The target is the response regulatory domain of the sensory transduction protein RegX3 from Mycobacterium tuberculosis: SVLIVEDEESLADPLAFLLRKEGFEATVVTDGPAALAEFDRAGADIVLLDLMLPGMSGTDVCKQLRARSSVPVIMVTARDSEIDKVVGLELGADDYVTKPYSARELIARIRAVL

The starting antibody Fv, with VH and VL each numbered sequentially: VH: QVQLQESGPGLVKPSETLSLTCTVSGFSVSSSVWHWVRQAPGKGLEWLGVILNPEFRYYNTPFTSRLTISVDTSKNQFSLKLSSVTAADTAVYYCARDTNDDTWHWGQGTLVTVSS VL: EIVLTQSPDFQSVTPKEKVTITCRASQSVKDEFHWYQQKPDQSPKLLIKHADELESGIPSRFSGSGSGTDFTLTINSLEAEDAATYYCQQSWNPPLTFGQGTKLEIK

Every structure here, and every verdict of stronger, weaker or unchanged binding, comes from computation rather than measurement.

What happens with leucine in place of both VH Phe56 and VL Glu32? The variant greatly underperforms the starting design in silico. Phe56 lay against target Arg20, while Glu32 touched target Ala103 and formed a salt bridge with target Arg104. The new complex cannot be modelled reliably, but leucine cannot pair with a charge, so losing that bridge is a plausible cost.

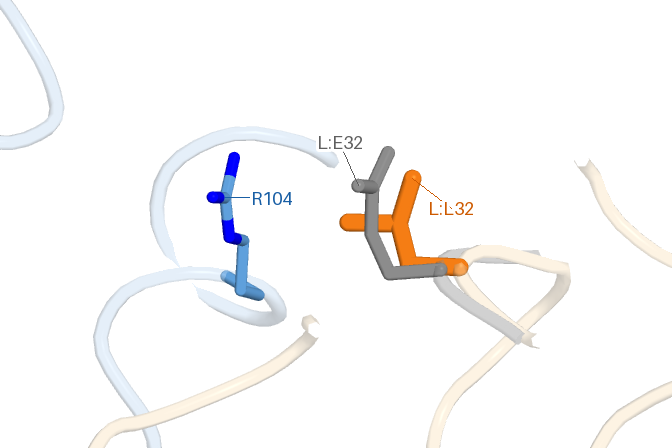
Leucine (orange) in place of VL Glu32 (gray), with target Arg104 (blue) and the old binder overlaid on the new pose. Each close-up shows one of several predicted models, with close polar atoms joined by dashes; the description keeps to bonds found in a majority of the models.

How about serine in place of VH Tyr58 and phenylalanine in place of VL Trp92? This pair underperforms in silico, and its pose is uncertain. Tyr58 rested on target Phe17 and hydrogen-bonded to target Arg20, and Trp92 covered target Pro14 and Ala103. Both substitutions shrink aromatic residues, probably giving up useful surface.

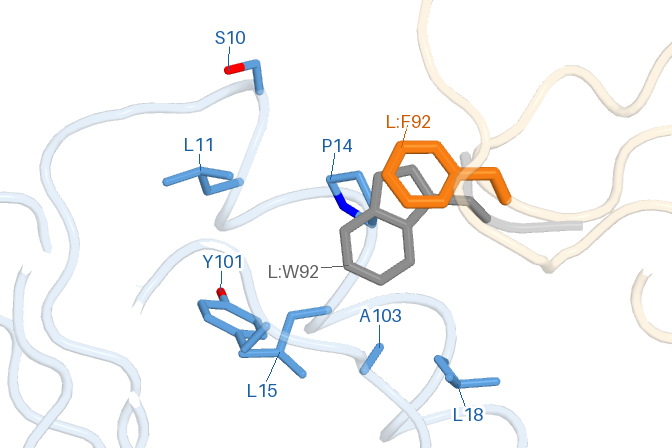
Phenylalanine in place of VL Trp92, with target residues including Pro14 and Ala103.

What about tyrosine in place of VH Asp98 and glycine in place of VL Asn93? In silico, the design underperforms badly. Asp98 made a salt bridge with target Lys21, and Asn93 sat against target Pro14. No dependable structure emerges, though a bulky neutral ring could leave the lysine short of a partner, and glycine could loosen its loop.

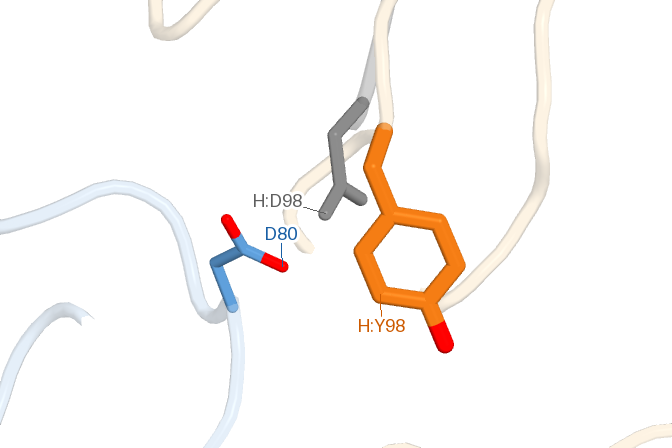
Tyrosine in place of VH Asp98, with target Asp80 and the old binder overlaid on the new pose.

Where does valine in place of VL Asp31 lead, together with threonine in place of VL Asn93? It probably underperforms in silico. Asp31 hydrogen-bonded to target Ser102 and the backbone of target Ala103, whereas valine, with no polar side chain, only grazes target Arg104. VL Glu32 also slips off Ala103. Threonine keeps the contact with target Pro14, so the missing hydrogen bonds seem the likelier problem.

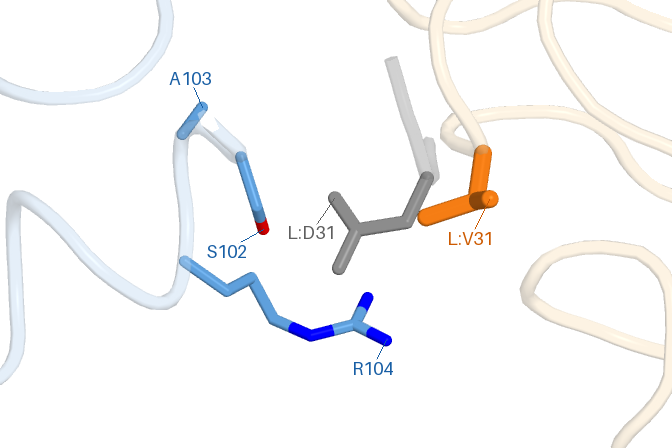
Valine in place of VL Asp31, with target Ser102, Ala103 and Arg104.

What comes of lysine in place of VH Leu52 and serine in place of VL Asn93? This step outperforms the starting design in silico, and both substitutions enter the running best. In CDR-H2, Leu52 pressed against target Phe17, Arg20 and Lys21, while lysine merely brushes target Lys21 and Gly23. Nearby VH Phe56 now reaches Phe17, and Ser93 still meets target Pro14. These contacts do not readily explain the gain.

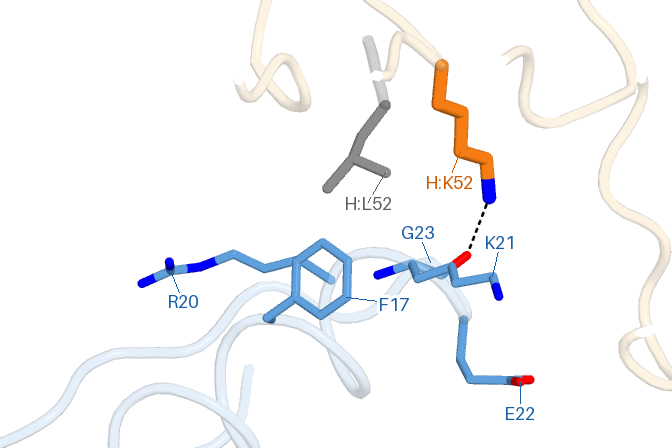
Lysine in place of VH Leu52, with target Phe17, Arg20, Lys21, Glu22 and Gly23.

And glutamine in place of VH Phe56, with threonine in place of VL Lys30? The pair outperforms the running best in silico and is carried forward. Of the ring's contacts with target Phe17, Arg20 and Lys21, glutamine keeps only Arg20. Position 30 stays peripheral, but VL Trp92 gains target Tyr101. Target Arg104 trades a salt bridge with VL Glu53 for bridges with VH Asp102 and VL Glu32, its partners in the starting model. Removing a positive charge may suit this basic site, although neither substitution is tested alone.

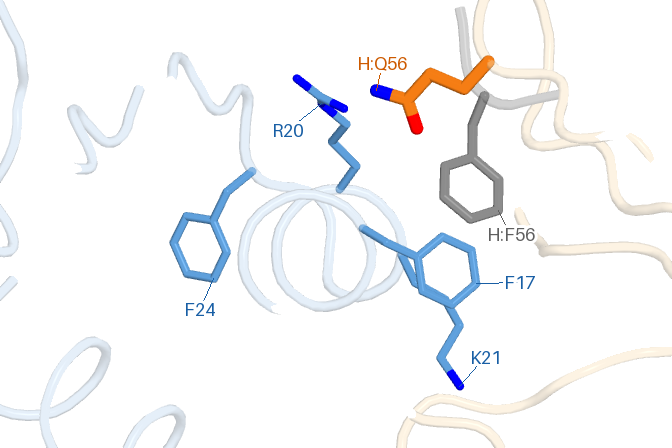
Glutamine in place of VH Phe56, with target Phe17, Arg20, Lys21 and Phe24.

How does CDR-L3 respond to glycine in place of VL Ser91 and phenylalanine in place of VL Trp92? The result underperforms in silico. Position 91 makes only glancing contact either way. Tryptophan, however, spanned target Pro14, Leu15, Leu18, Tyr101 and Ala103, and the smaller ring holds just Pro14 and Leu18. VL Asp31 also lets go of target Ser102 and replaces VH Asp102 in a salt bridge with target Arg104. Thinner coverage of the hydrophobic patch is a reasonable explanation.

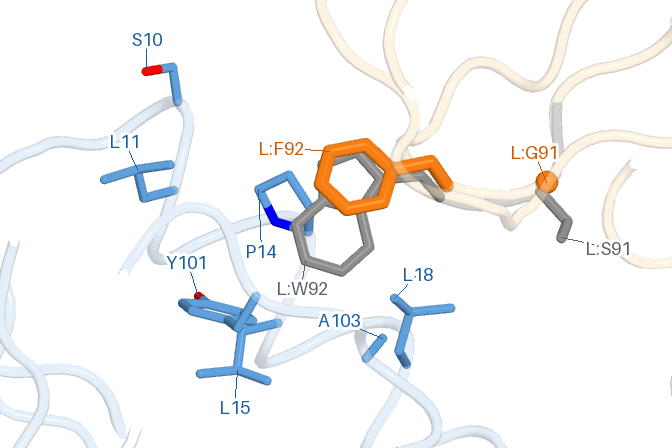
Phenylalanine in place of VL Trp92 and glycine in place of VL Ser91, with target Pro14, Leu15, Leu18, Tyr101 and Ala103.

What if histidine in place of VH Tyr58 accompanies phenylalanine in place of VL Trp92? The variant underperforms by a wide margin in silico and yields no trustworthy pose. Histidine may be too short to reproduce tyrosine's contacts with target Phe17 and Arg20, just as phenylalanine may fail to span the target patch from Pro14 to Tyr101.

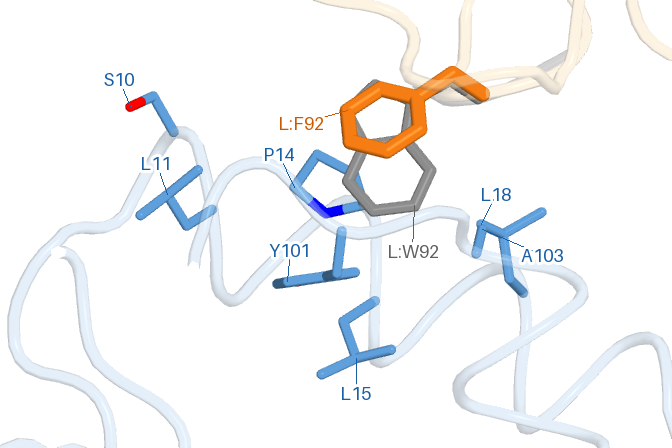
Phenylalanine in place of VL Trp92, with target residues including Pro14, Leu18 and Tyr101.

What follows from isoleucine in place of VH Gln56 and valine in place of VL Pro94? Together they slightly outperform the running best in silico, and both are kept. Glutamine touched target Arg20, and isoleucine adds target Lys21. Valine sits on target Phe17 as proline did. Arginine and lysine have long hydrocarbon stems beneath their charges, which may explain why a nonpolar neighbour fits.

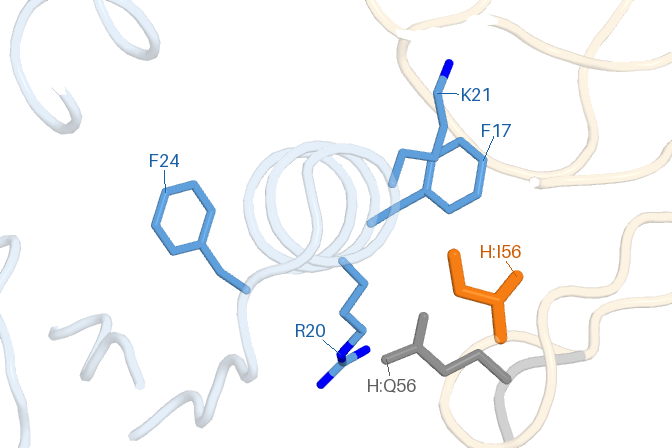
Isoleucine in place of VH Gln56, with target Phe17, Arg20, Lys21 and Phe24.

How does the design fare with aspartate in place of VH Glu55 and tyrosine in place of VH Ile56? It underperforms in silico. The shorter acid loses a faint contact with target Arg20, and VL Asp31 no longer leans on target Arg104. Tyrosine meets target Arg20 and Lys21 just as isoleucine did, so the contacts offer little explanation.

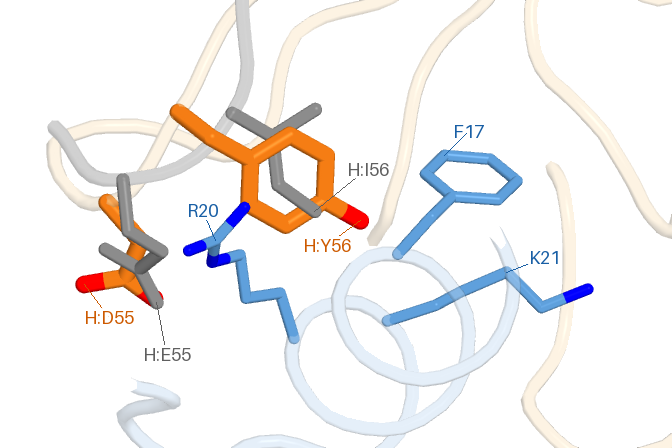
Tyrosine in place of VH Ile56 and aspartate in place of VH Glu55, with target Phe17, Arg20 and Lys21.

What would you expect from phenylalanine in place of VL Thr30 and asparagine in place of VL Trp92? In silico this step underperforms severely, and the binder cannot be placed with confidence. Thr30 only skimmed target Tyr101 and Ala103, while Trp92 covered both, along with target Pro14 and Leu15. A small polar amide is presumably a poor match for that surface.

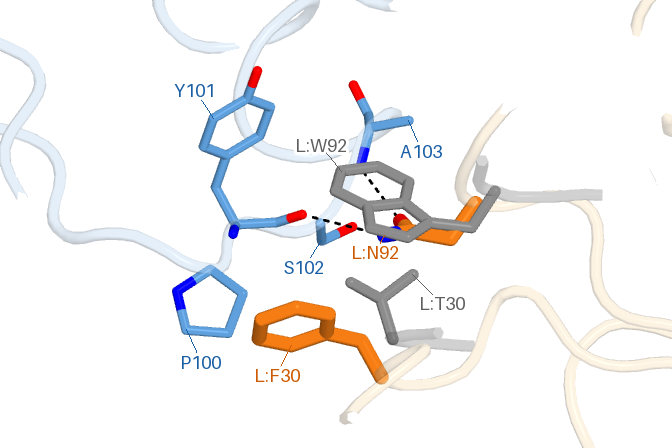
Asparagine in place of VL Trp92 and phenylalanine in place of VL Thr30, with target Pro100 through Ala103 and the old binder overlaid on the new pose.

And from tyrosine in place of VH Asn100 with lysine in place of VL Glu32? The combination greatly underperforms in silico. Asn100 lay at the fringe of target Lys21, Glu22 and Arg104, and Glu32 paired with that arginine. There is no reliable new pose, but reversing the charge would be expected to turn attraction into repulsion.

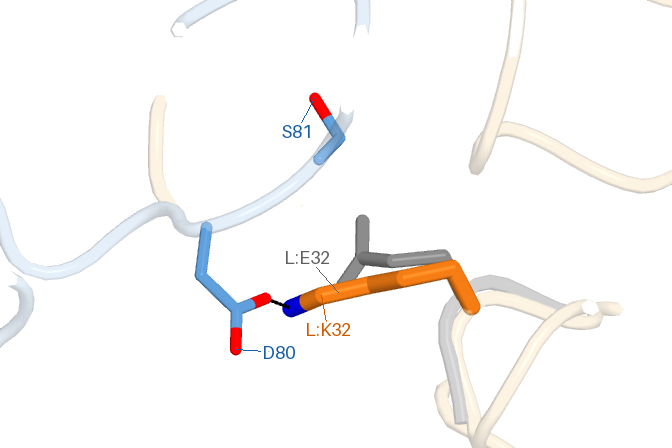
Lysine in place of VL Glu32, with target Asp80 and Ser81 and the old binder overlaid on the new pose.

What does tyrosine in place of VH Ile56 do alongside phenylalanine in place of VL Trp92? The design underperforms heavily in silico. Tyrosine adds target Phe17 to isoleucine's contacts, but phenylalanine retains only target Pro14, abandoning Leu15, Tyr101 and Ala103. Target Arg104 also switches its bridge from VH Asp102 to VL Glu53. The earlier design with Tyr56 lost less, which points toward position 92 without proving it responsible.

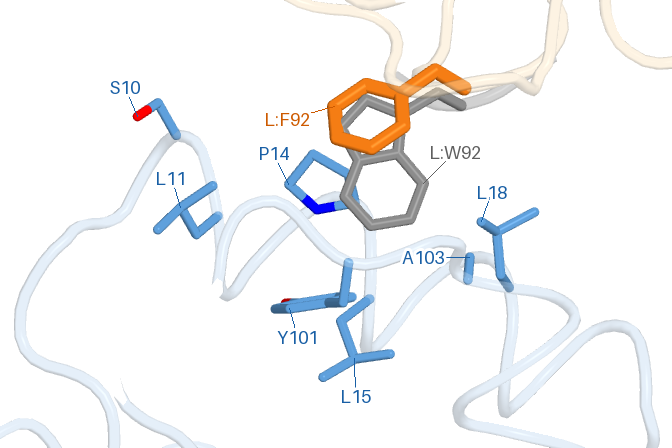
Phenylalanine in place of VL Trp92, with target Pro14, Leu15, Tyr101 and Ala103.

How about phenylalanine in place of VH Asn100 and alanine in place of VL Val94? This pair underperforms sharply in silico. Where asparagine hardly engaged, Phe100 lies against target Glu22 and makes a backbone hydrogen bond to target Arg104. Yet VH Asp102 now sits close to the like charge of Glu22. Alanine still touches target Phe17, but VH Tyr58 and VL Leu96 both lose it. Repulsion and weaker packing may outweigh the new contacts.

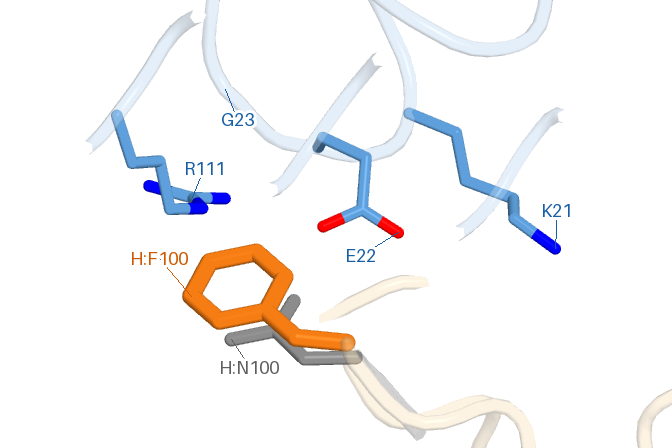
Phenylalanine in place of VH Asn100, with target Lys21, Glu22, Gly23 and Arg111.

What results from leucine in place of VL Thr30 and phenylalanine in place of VL Trp92? In silico, the variant underperforms the running best by a long way. Leucine settles onto target Tyr101, which threonine only grazed. Phenylalanine touches target Pro14 and Leu18 but gives up Leu15, Tyr101 and Ala103. VL Asp31 also loses its bond to the Ala103 backbone, and VL Leu96 leaves target Phe17. Reaching Tyr101 from another position apparently cannot compensate.

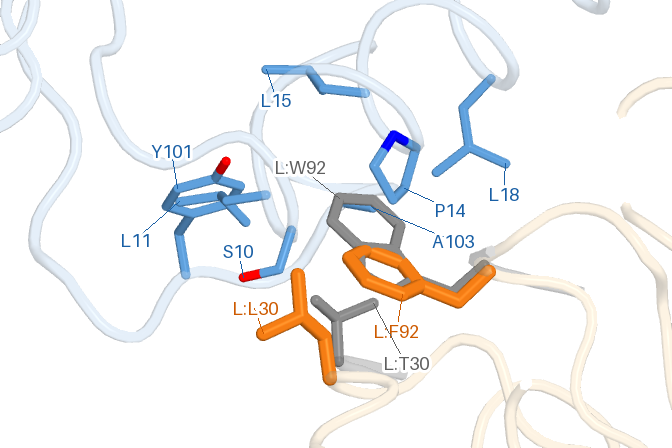
Phenylalanine in place of VL Trp92 and leucine in place of VL Thr30, with target Pro14, Leu15, Leu18, Tyr101 and Ala103.

What is the effect of tyrosine in place of VL Gln27 and threonine in place of VL Ser93? The step underperforms in silico. Glutamine scarcely reached target Ser10, whereas tyrosine rests on it and hydrogen-bonds to both it and target Glu8. Threonine firms up a light contact with target Pro14. VH Val33 does lose target Lys21, but the contacts leave the outcome largely unexplained: adding them need not improve a design.

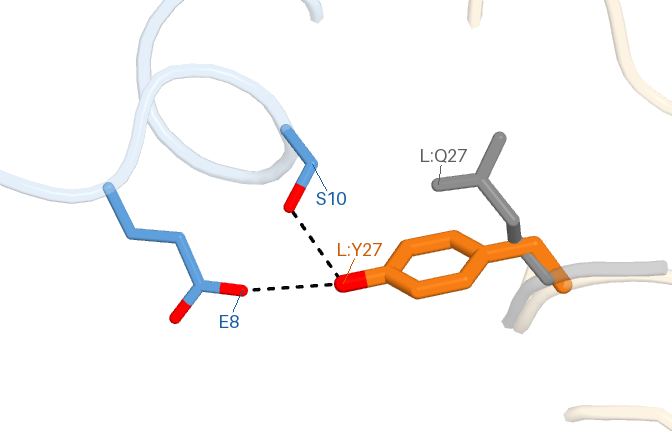
Tyrosine in place of VL Gln27, with target Glu8 and Ser10.

What happens with phenylalanine in place of VH Ile56 and leucine in place of VL Phe33? The variant roughly matches the running best in silico and is not adopted. The ring at 56 adds target Phe17 to Arg20 and Lys21, and position 33 has no lasting target contact in either form. Elsewhere, Lys21 gains a backbone hydrogen bond from VH Lys52 but loses VH Val33, and target Arg104 exchanges VH Asp102 for VL Glu53. The gains and losses may simply cancel.

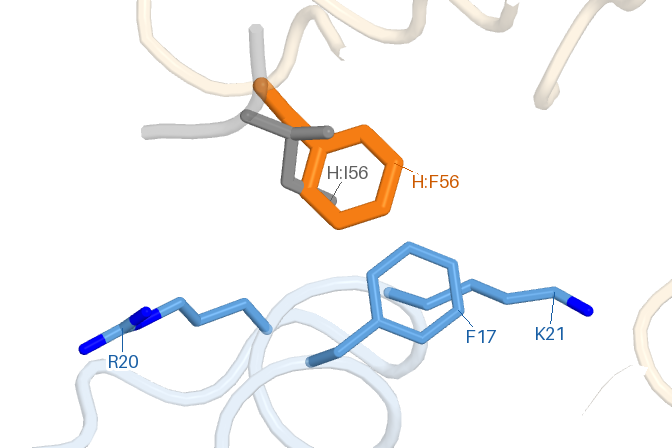
Phenylalanine in place of VH Ile56, with target Phe17, Arg20 and Lys21.

The overall best design carries lysine in place of VH Leu52, isoleucine in place of VH Phe56, threonine in place of VL Lys30, serine in place of VL Asn93 and valine in place of VL Pro94. It far outperforms the starting design in silico, with a moderately confident predicted interface.

Its sequence: VH: QVQLQESGPGLVKPSETLSLTCTVSGFSVSSSVWHWVRQAPGKGLEWLGVIKNPEIRYYNTPFTSRLTISVDTSKNQFSLKLSSVTAADTAVYYCARDTNDDTWHWGQGTLVTVSS VL: EIVLTQSPDFQSVTPKEKVTITCRASQSVTDEFHWYQQKPDQSPKLLIKHADELESGIPSRFSGSGSGTDFTLTINSLEAEDAATYYCQQSWSVPLTFGQGTKLEIK

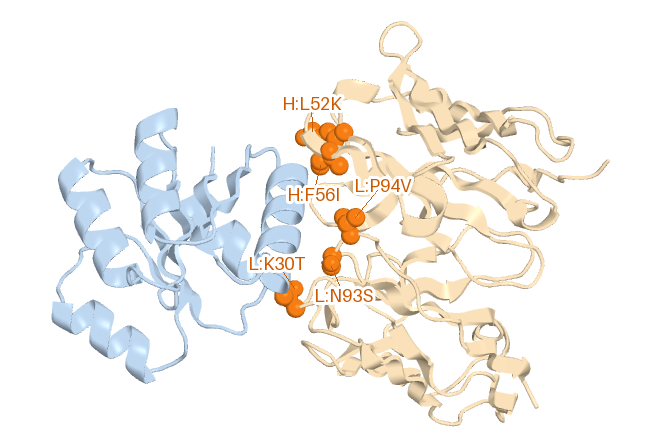
The whole final complex, with the target pale blue, the binder pale orange and the side chains that differ from the start as orange spheres.

So what does this target want from a binder? Because the substitutions come in pairs, the lesson at any single position is an inference. The predictions favor acidic side chains facing the target's positive charges: VH Asp98 and Asp102 at target Lys21, and VH Asp102 and VL Glu32 at target Arg104, supported by VL His50. They also favor a hydrogen-bond acceptor, VL Asp31, beside target Ser102 and the Ala103 backbone.

On the nonpolar surfaces, the predictions favor tryptophan at VL 92, broad enough to cover target Pro14, Leu15, Tyr101 and Ala103; every design that replaces it underperforms in silico. They favor surrounding target Phe17 with VH Tyr58, which also hydrogen-bonds to target Arg20, and the aliphatic VL Val94 and Leu96. VH 56 is more tolerant, with isoleucine a good predicted fit against target Arg20 and Lys21. The predictions argue against shrinking VL Trp92 or VH Tyr58, neutralizing or reversing the interface acids, putting a bulky ring at VH 100, and gaining contacts at the rim while losing those at the centre.